Shaping a nanobody against a MarR family regulator

The starting design is a nanobody that rests its CDR3 loop along a strand and neighboring helix of a MarR family transcriptional regulator from Methanomicrobiales, while CDR2 lies against nearby loops. All structures and binding outcomes here are computational predictions, not measured results.

Target: MYDLVSFVGRGGVRRRVIKGLIKPNSPTDLAKQLDIERSTVSRVILELAEKGLVECLTPDSRMGRYYRTTEIGRKVIDVIEGKGE

Starting nanobody: QVQLVESGGGLVQTGDSLRLSCAASGRTSSLGDMGWFRQAPGKERELVAAITSDGDFAYYADFAKGRFTISRDNAKNMLYLRMSSLKPEDTAVYYCAAQGSRYTSYTERNFNYWGQGTQVTVSS

Backbone model:
Amino acid sequence: MYDLVSFVGRGGVRRRVIKGLIKPNSPTDLAKQLDIERSTVSRVILELAEKGLVECLTPDSRMGRYYRTTEIGRKVIDVIEGKGE
Amino acid sequence: QVQLVESGGGLVQTGDSLRLSCAASGRTSSLGDMGWFRQAPGKERELVAAITSDGDFAYYADFAKGRFTISRDNAKNMLYLRMSSLKPEDTAVYYCAAQGSRYTSYTERNFNYWGQGTQVTVSS
Repeated sequence: MYDLVSFVGRGGVRRRVIKGLIKPNSPTDLAKQLDIERSTVSRVILELAEKGLVECLTPDSRMGRYYRTTEIGRKVIDVIEGKGE
Repeated sequence: QVQLVESGGGLVQTGDSLRLSCAASGRTSSLGDMGWFRQAPGKERELVAAITSDGDFAYYADFAKGRFTISRDNAKNMLYLRMSSLKPEDTAVYYCAAQGSRYTSYTERNFNYWGQGTQVTVSS
């Protein structure tokens, strides 16, 4: 938990991406919504997924994948926002 | 603790429409995301469509996009699949499935509750 909070809290892009996946979203649409390069958003999504903070809803899809913040990821967001906001 | 029962299957012709229903009963407050799977003879069961617990987001498999619509009515504990422009390739047993209150992927093993299935047969 603390390692995950630090990991997300250190990165402004990580925080924006994990919050933007509270509801299911695609890397393409999220990048547009955040005004961030798609390649950057995709890499951050993969980092967050590796830590178990987001999950691919559609891992068997060959076209267009959707991601959503996991239960652990939501708890991490709550901790970060409770501390700083 | 939750029972799912499908209805609305049957024999139809190519180009027809059909609406499947799924009634949930029991401890339905524990239900999260729901979906429809299908299994044709000799094939693996595959996701057709899924919908989030609040109904705000729906995912469709490629073969279903533009032809099928998933919806849910949480007040009535119902899940629906409206299928249009049906093809012989859509012939399968269709299963209603539901996840618990857990945020996870839409792979078959992550659905905790399953109906018995309803047969859809599309003739040429």

Numbering is sequential along each chain, with no antibody scheme applied. The binder's D33 and D56 form salt bridges with the target's R68 and K23, respectively, and binder T52 sits against target P24. Each round mutates the reference, meaning the best design so far, and is compared with it.

What happens when the binder goes from S to H at position 105, in CDR3? The variant ranks far worse. The serine hydrogen-bonds to target E55 through both backbone and side chain and lies against target L57, whereas the histidine variant has no reliable modelled pose. The ring may be too bulky to fit beside this strand.

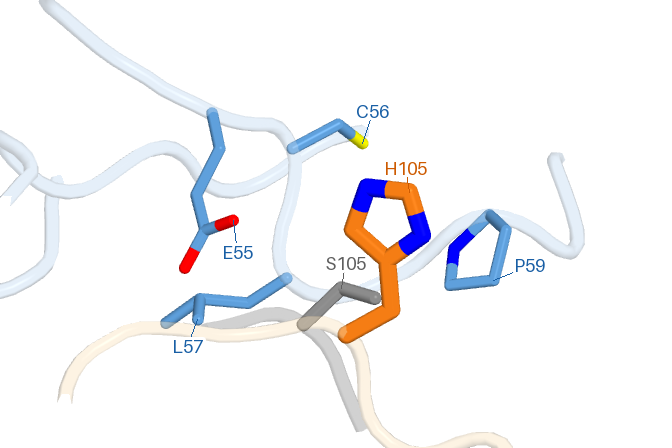
S to H at position 105 near target E55, C56, L57 and P59, with the old side chain gray, the new one orange and target residues blue. Throughout, dashed lines are the polar contacts of just the one model drawn; the text follows the consensus of the predictions, so the two can differ.

How does F to S at position 57, in CDR2, fare? Predicted affinity falls sharply. The phenylalanine rests on target P24 and Y66, and with serine the complex cannot be modelled confidently. A small polar group probably cannot cover these two rings.

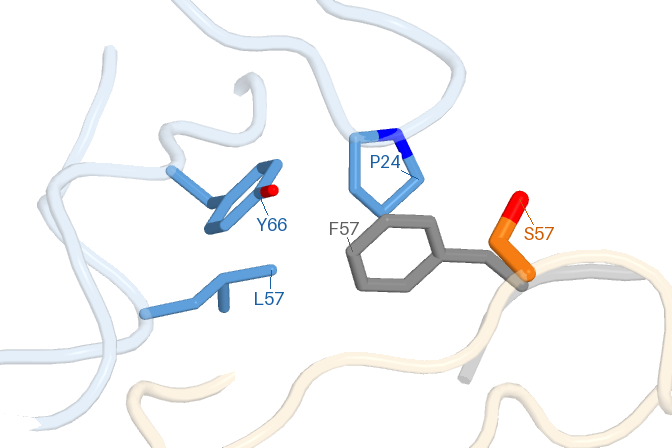
F to S at position 57, with target P24, L57 and Y66.

What about Y to F at position 106, in CDR3? It is predicted to be tolerated, and the reference stays. Either residue pairs its backbone with that of target L57 and leans on the leucine, so the hydroxyl appears dispensable.

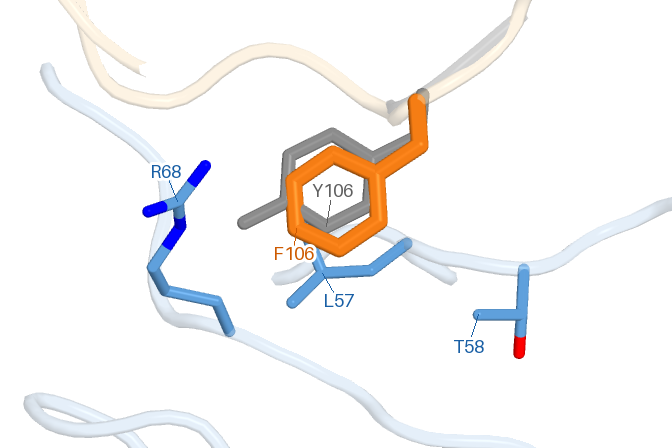
Y to F at position 106, with target L57, T58 and R68.

What if Y to F at position 106 joins Y to E at position 59, in CDR2, and N to K at position 110, in CDR3? The trio underperforms badly in silico. No dependable pose emerges. Since F106 is tolerated alone, suspicion falls on the others. Binder Y59 lies on target T58 and Y66, where a charge may be unwelcome, while N110 has no lasting contact, but their effects cannot be separated.

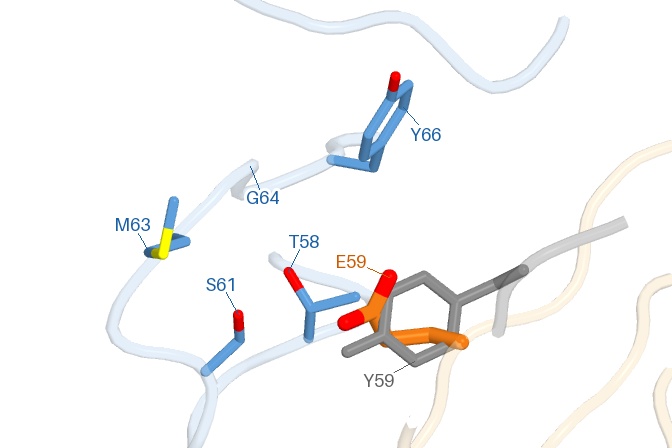
Y to E at position 59, with target T58, S61, M63, G64 and Y66.

Where does Y to L at position 103, in CDR3, lead? It ranks better and becomes the reference. The tyrosine spreads over target R68, T70, E71 and R74. Leucine keeps to E71 and R74 and adds a backbone hydrogen bond to E71, suggesting that the smaller side chain lets the loop settle against the helix.

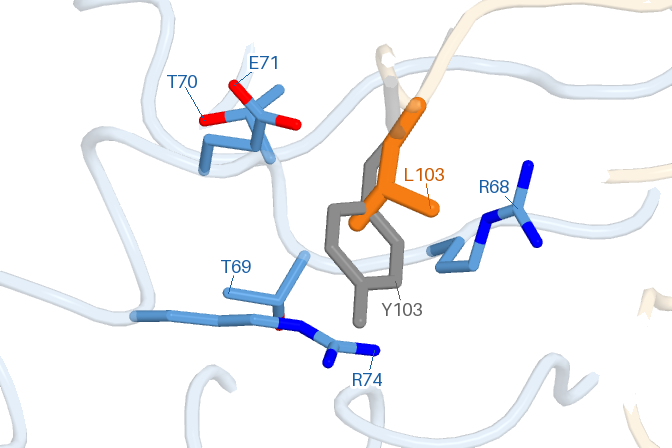
Y to L at position 103, with target R68, T69, T70, E71 and R74.

How does the new reference take S to P at position 105? Its rank hardly moves, and serine is kept. Proline has no backbone NH and loses the hydrogen bond to target E55. It nestles against target E55, L57 and P59, however, and binder L103 reaches target R68, which may compensate.

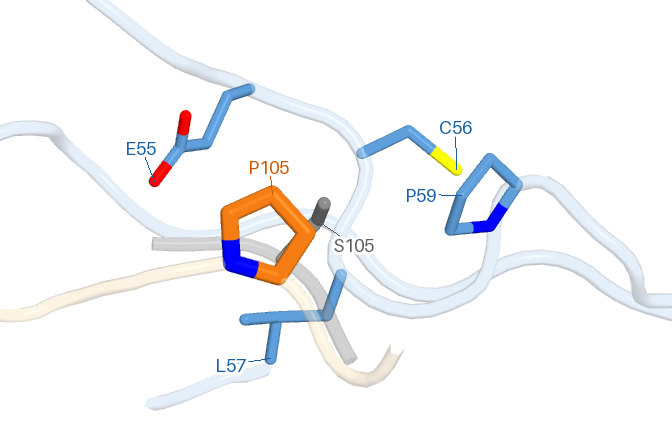
S to P at position 105, with target E55, C56, L57 and P59.

What comes of combining T to I at position 104, S to V at position 105 and Y to F at position 106? The set is predicted to be severely damaging. These CDR3 residues make backbone hydrogen bonds to target R68, E55 and L57, respectively, and the variant finds no convincing pose. Branched side chains may crowd this close fit, though no single mutation can be blamed.

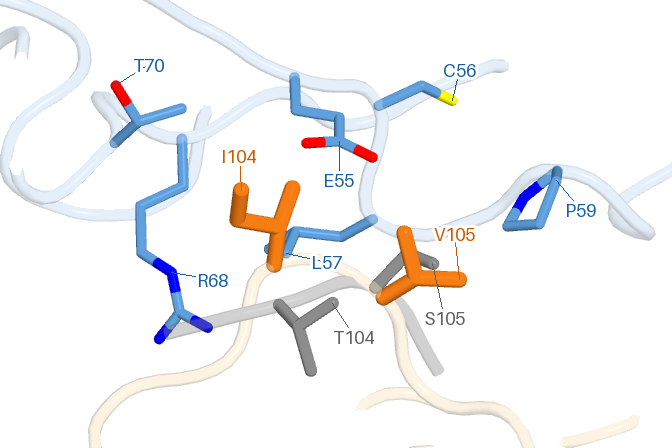
S to V at position 105 and T to I at position 104, with target E55, C56, L57, P59, R68 and T70.

What does D to G at position 33, in CDR1, do? Predicted affinity falls steeply. Glycine cannot make the salt bridge to target R68, and the binder's placement becomes uncertain. The charge pair looks like an anchor, although added flexibility could also matter.

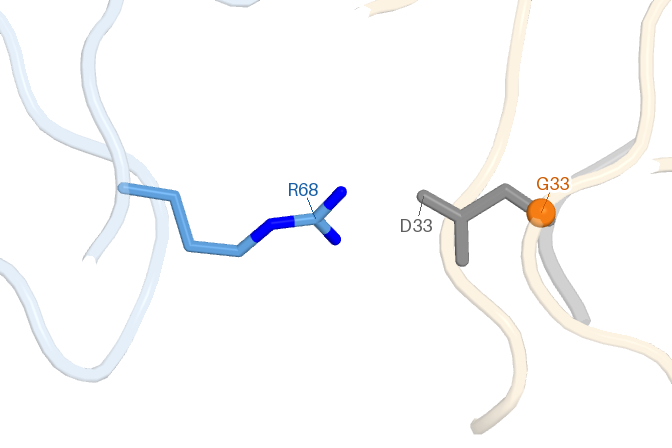
D to G at position 33, with target R68.

How do Y to Q at position 59, R to K at position 102 and T to K at position 104 fare together? They outperform the reference in silico and are all carried forward. Glutamine keeps the tyrosine's contact with target T58 and Y66, trades S61 for M63, and hydrogen-bonds to T58 and the backbone of G64. In CDR3, position 102 still only grazes target E71, position 104 keeps its backbone bond to target R68, and Y106 now meets target T58. The glutamine offers a plausible explanation, but the credit belongs to the set.

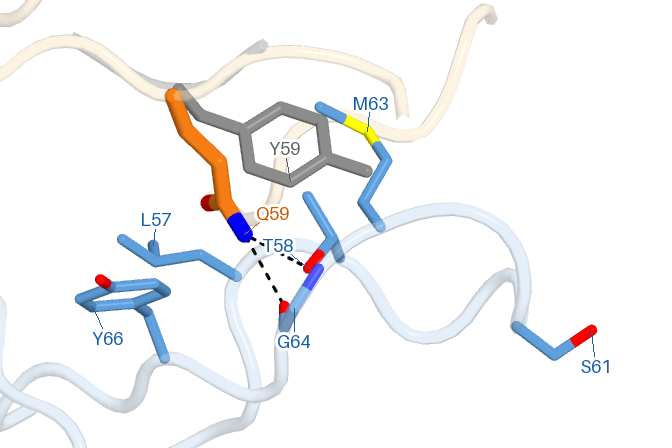
Y to Q at position 59, with target L57, T58, S61, M63, G64 and Y66.

What follows from Q to Y at position 59, L to Y at position 103 and S to A at position 105? This variant ranks worse. The returning tyrosines give up the hydrogen bonds to target T58, G64 and E71, and binder Y106 leaves target T58. Alanine retains the serine's contacts with target E55 and L57, so the reversions are the likelier cause.

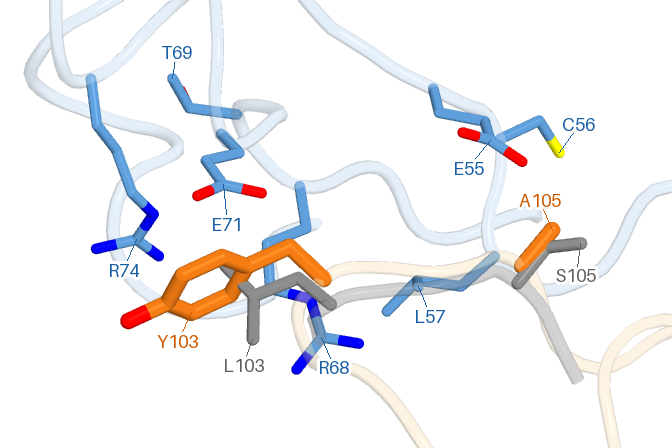
L to Y at position 103 and S to A at position 105, with target E55, C56, L57, R68, T69, E71 and R74.

What does S to P at position 105 do in the present reference? Here it underperforms in silico. Proline again gives up the hydrogen bond to target E55 and sits against E55 and L57, but this time does not reach target P59. Its acceptability seems to depend on the surrounding sequence.

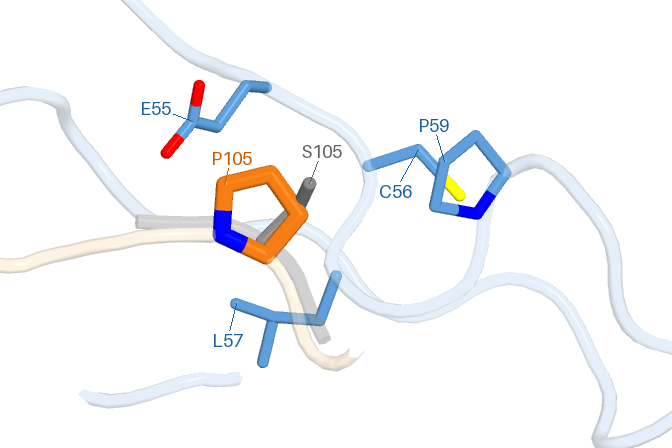
S to P at position 105, with target E55, C56, L57 and P59.

How about D to L at position 33, F to W at position 57 and T to N at position 107, in CDR3? Together they rank far worse. No trustworthy pose remains. Leucine cannot pair with target R68, which could be enough given the glycine result. The effects of a larger ring at target P24 and Y66, or of asparagine at target P59, remain unknown.

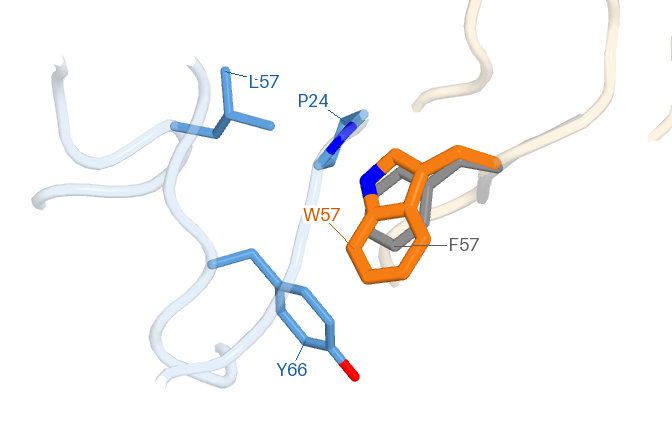
F to W at position 57, laid onto the earlier design's pose, with target P24, L57 and Y66.

What is the effect of S to Y at position 105? It is predicted to be very damaging. As with histidine, a ring replaces the small residue beside target E55 and L57 and the pose becomes unreliable, which supports the idea that space is short.

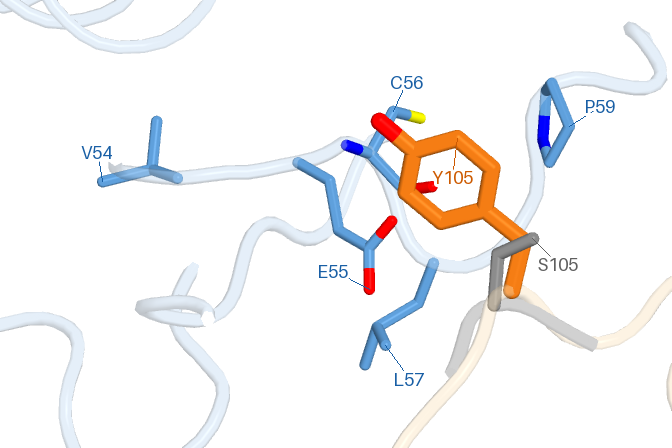
S to Y at position 105, laid onto the earlier design's pose, with target V54, E55, C56, L57 and P59.

What happens with T to D at position 107? Predicted affinity holds roughly level, so threonine stays. Aspartate loses the contact with target P59 and merely brushes target L57, implying that this position contributes little.

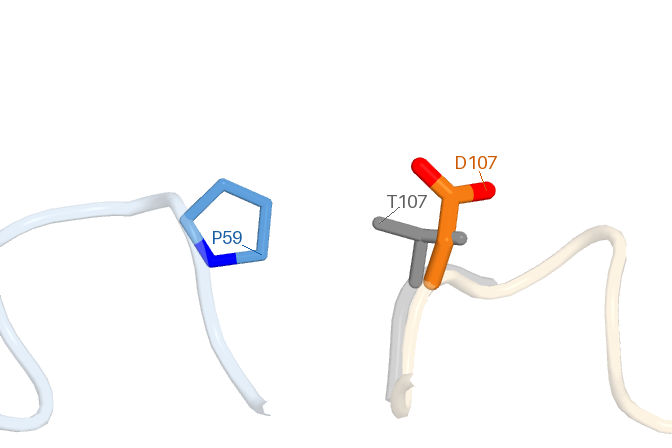
T to D at position 107, with target P59.

And Y to W at position 106? It is predicted to be advantageous and joins the reference. Tryptophan keeps the backbone bond to target L57 and the packing on L57 and T58, and binder F57 now reaches that leucine too. Meanwhile binder Q59 loses its hold on target T58 and G64. The broader ring may improve nonpolar packing, but the contacts alone do not settle why the trade pays.

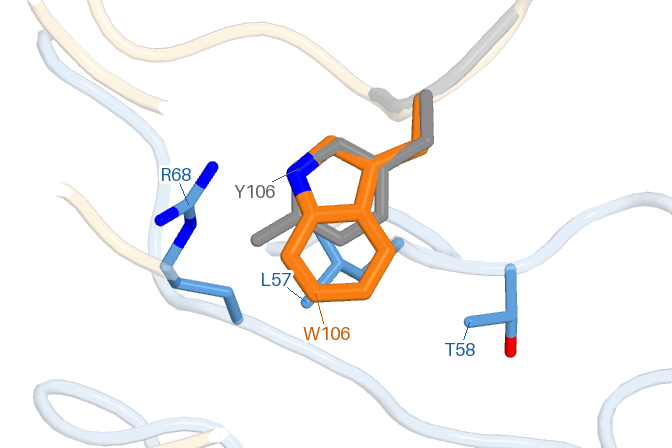
Y to W at position 106, with target L57, T58 and R68.

How does S to P at position 101, in CDR3, turn out? It ranks about the same and is not kept. Both residues scarcely reach target E71, so the interface has little to gain or lose.

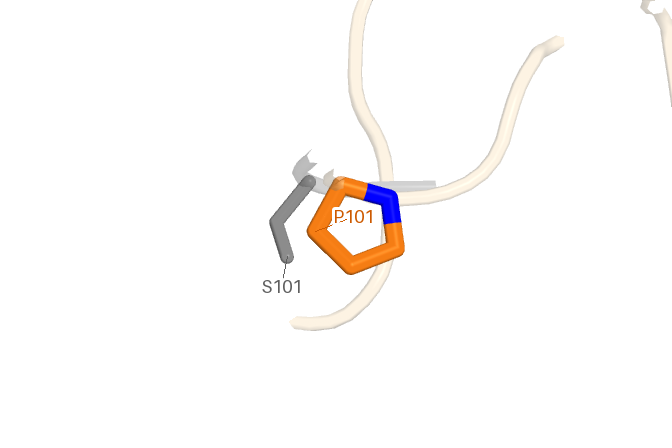
S to P at position 101, with no target residue close enough to be drawn.

What results from D to R at position 56, in CDR2, K to P at position 102 and S to D at position 105? Predicted affinity falls a long way. The variant cannot be placed with confidence. Arginine would face target K23 in place of a salt bridge, aspartate would sit by the like-charged target E55, and proline could distort CDR3 near target E71. Any of these might be responsible.

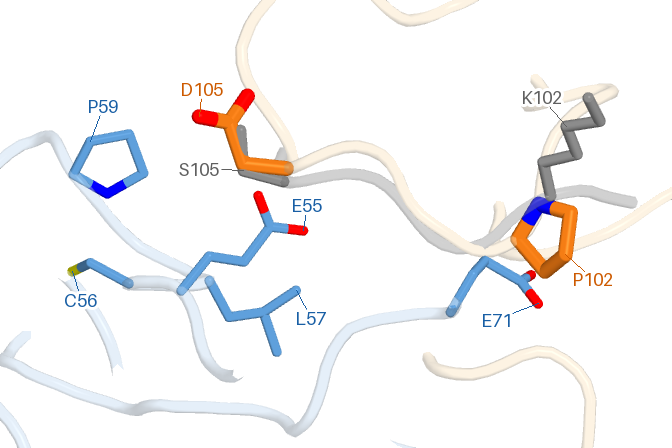
S to D at position 105 and K to P at position 102, laid onto the earlier design's pose, with target E55, C56, L57, P59 and E71.

The best design overall carries Q59, K102, L103, K104 and W106. It ranks far better than the start, and its interface is predicted with confidence.

Final nanobody: QVQLVESGGGLVQTGDSLRLSCAASGRTSSLGDMGWFRQAPGKERELVAAITSDGDFAQYADFAKGRFTISRDNAKNMLYLRMSSLKPEDTAVYYCAAQGSKLKSWTERNFNYWGQGTQVTVSS

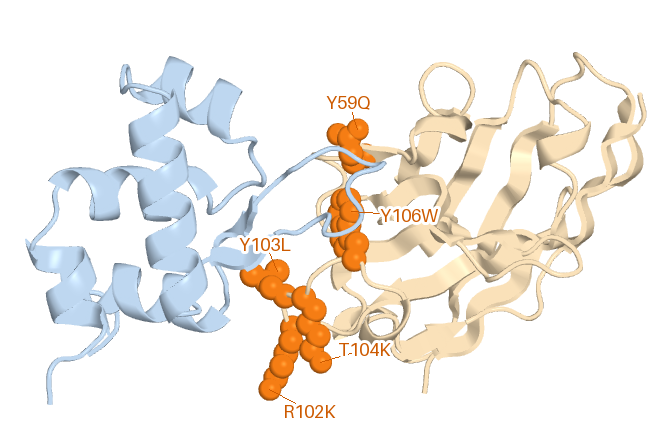
The whole final complex, with the target pale blue, the binder pale orange and side chains that differ from the start as orange spheres.

Against this target, the predictions favor a CDR3 whose backbone at positions 103 to 106 hydrogen-bonds to target E71, R68, E55 and L57. They prefer leucine to tyrosine at 103, a small residue such as serine at 105, and tryptophan over target L57 and T58 at 106. Lysine is accommodated at 104, and positions 101 and 107 appear forgiving.

Around this loop, the models favor aspartate at binder position 33 for target R68 and phenylalanine at 57 for target P24, L57 and Y66. In the final model, binder D54 and D56 pair with target K23, binder Q59 lies on target M63 and Y66, and framework L47 and D62 meet target M63 and R62, though none of these is tested alone. The predictions argue against aromatic rings at 105, removing the acid at 33 and shrinking the ring at 57 to serine. More tentatively, they discourage like charges facing target K23 or E55.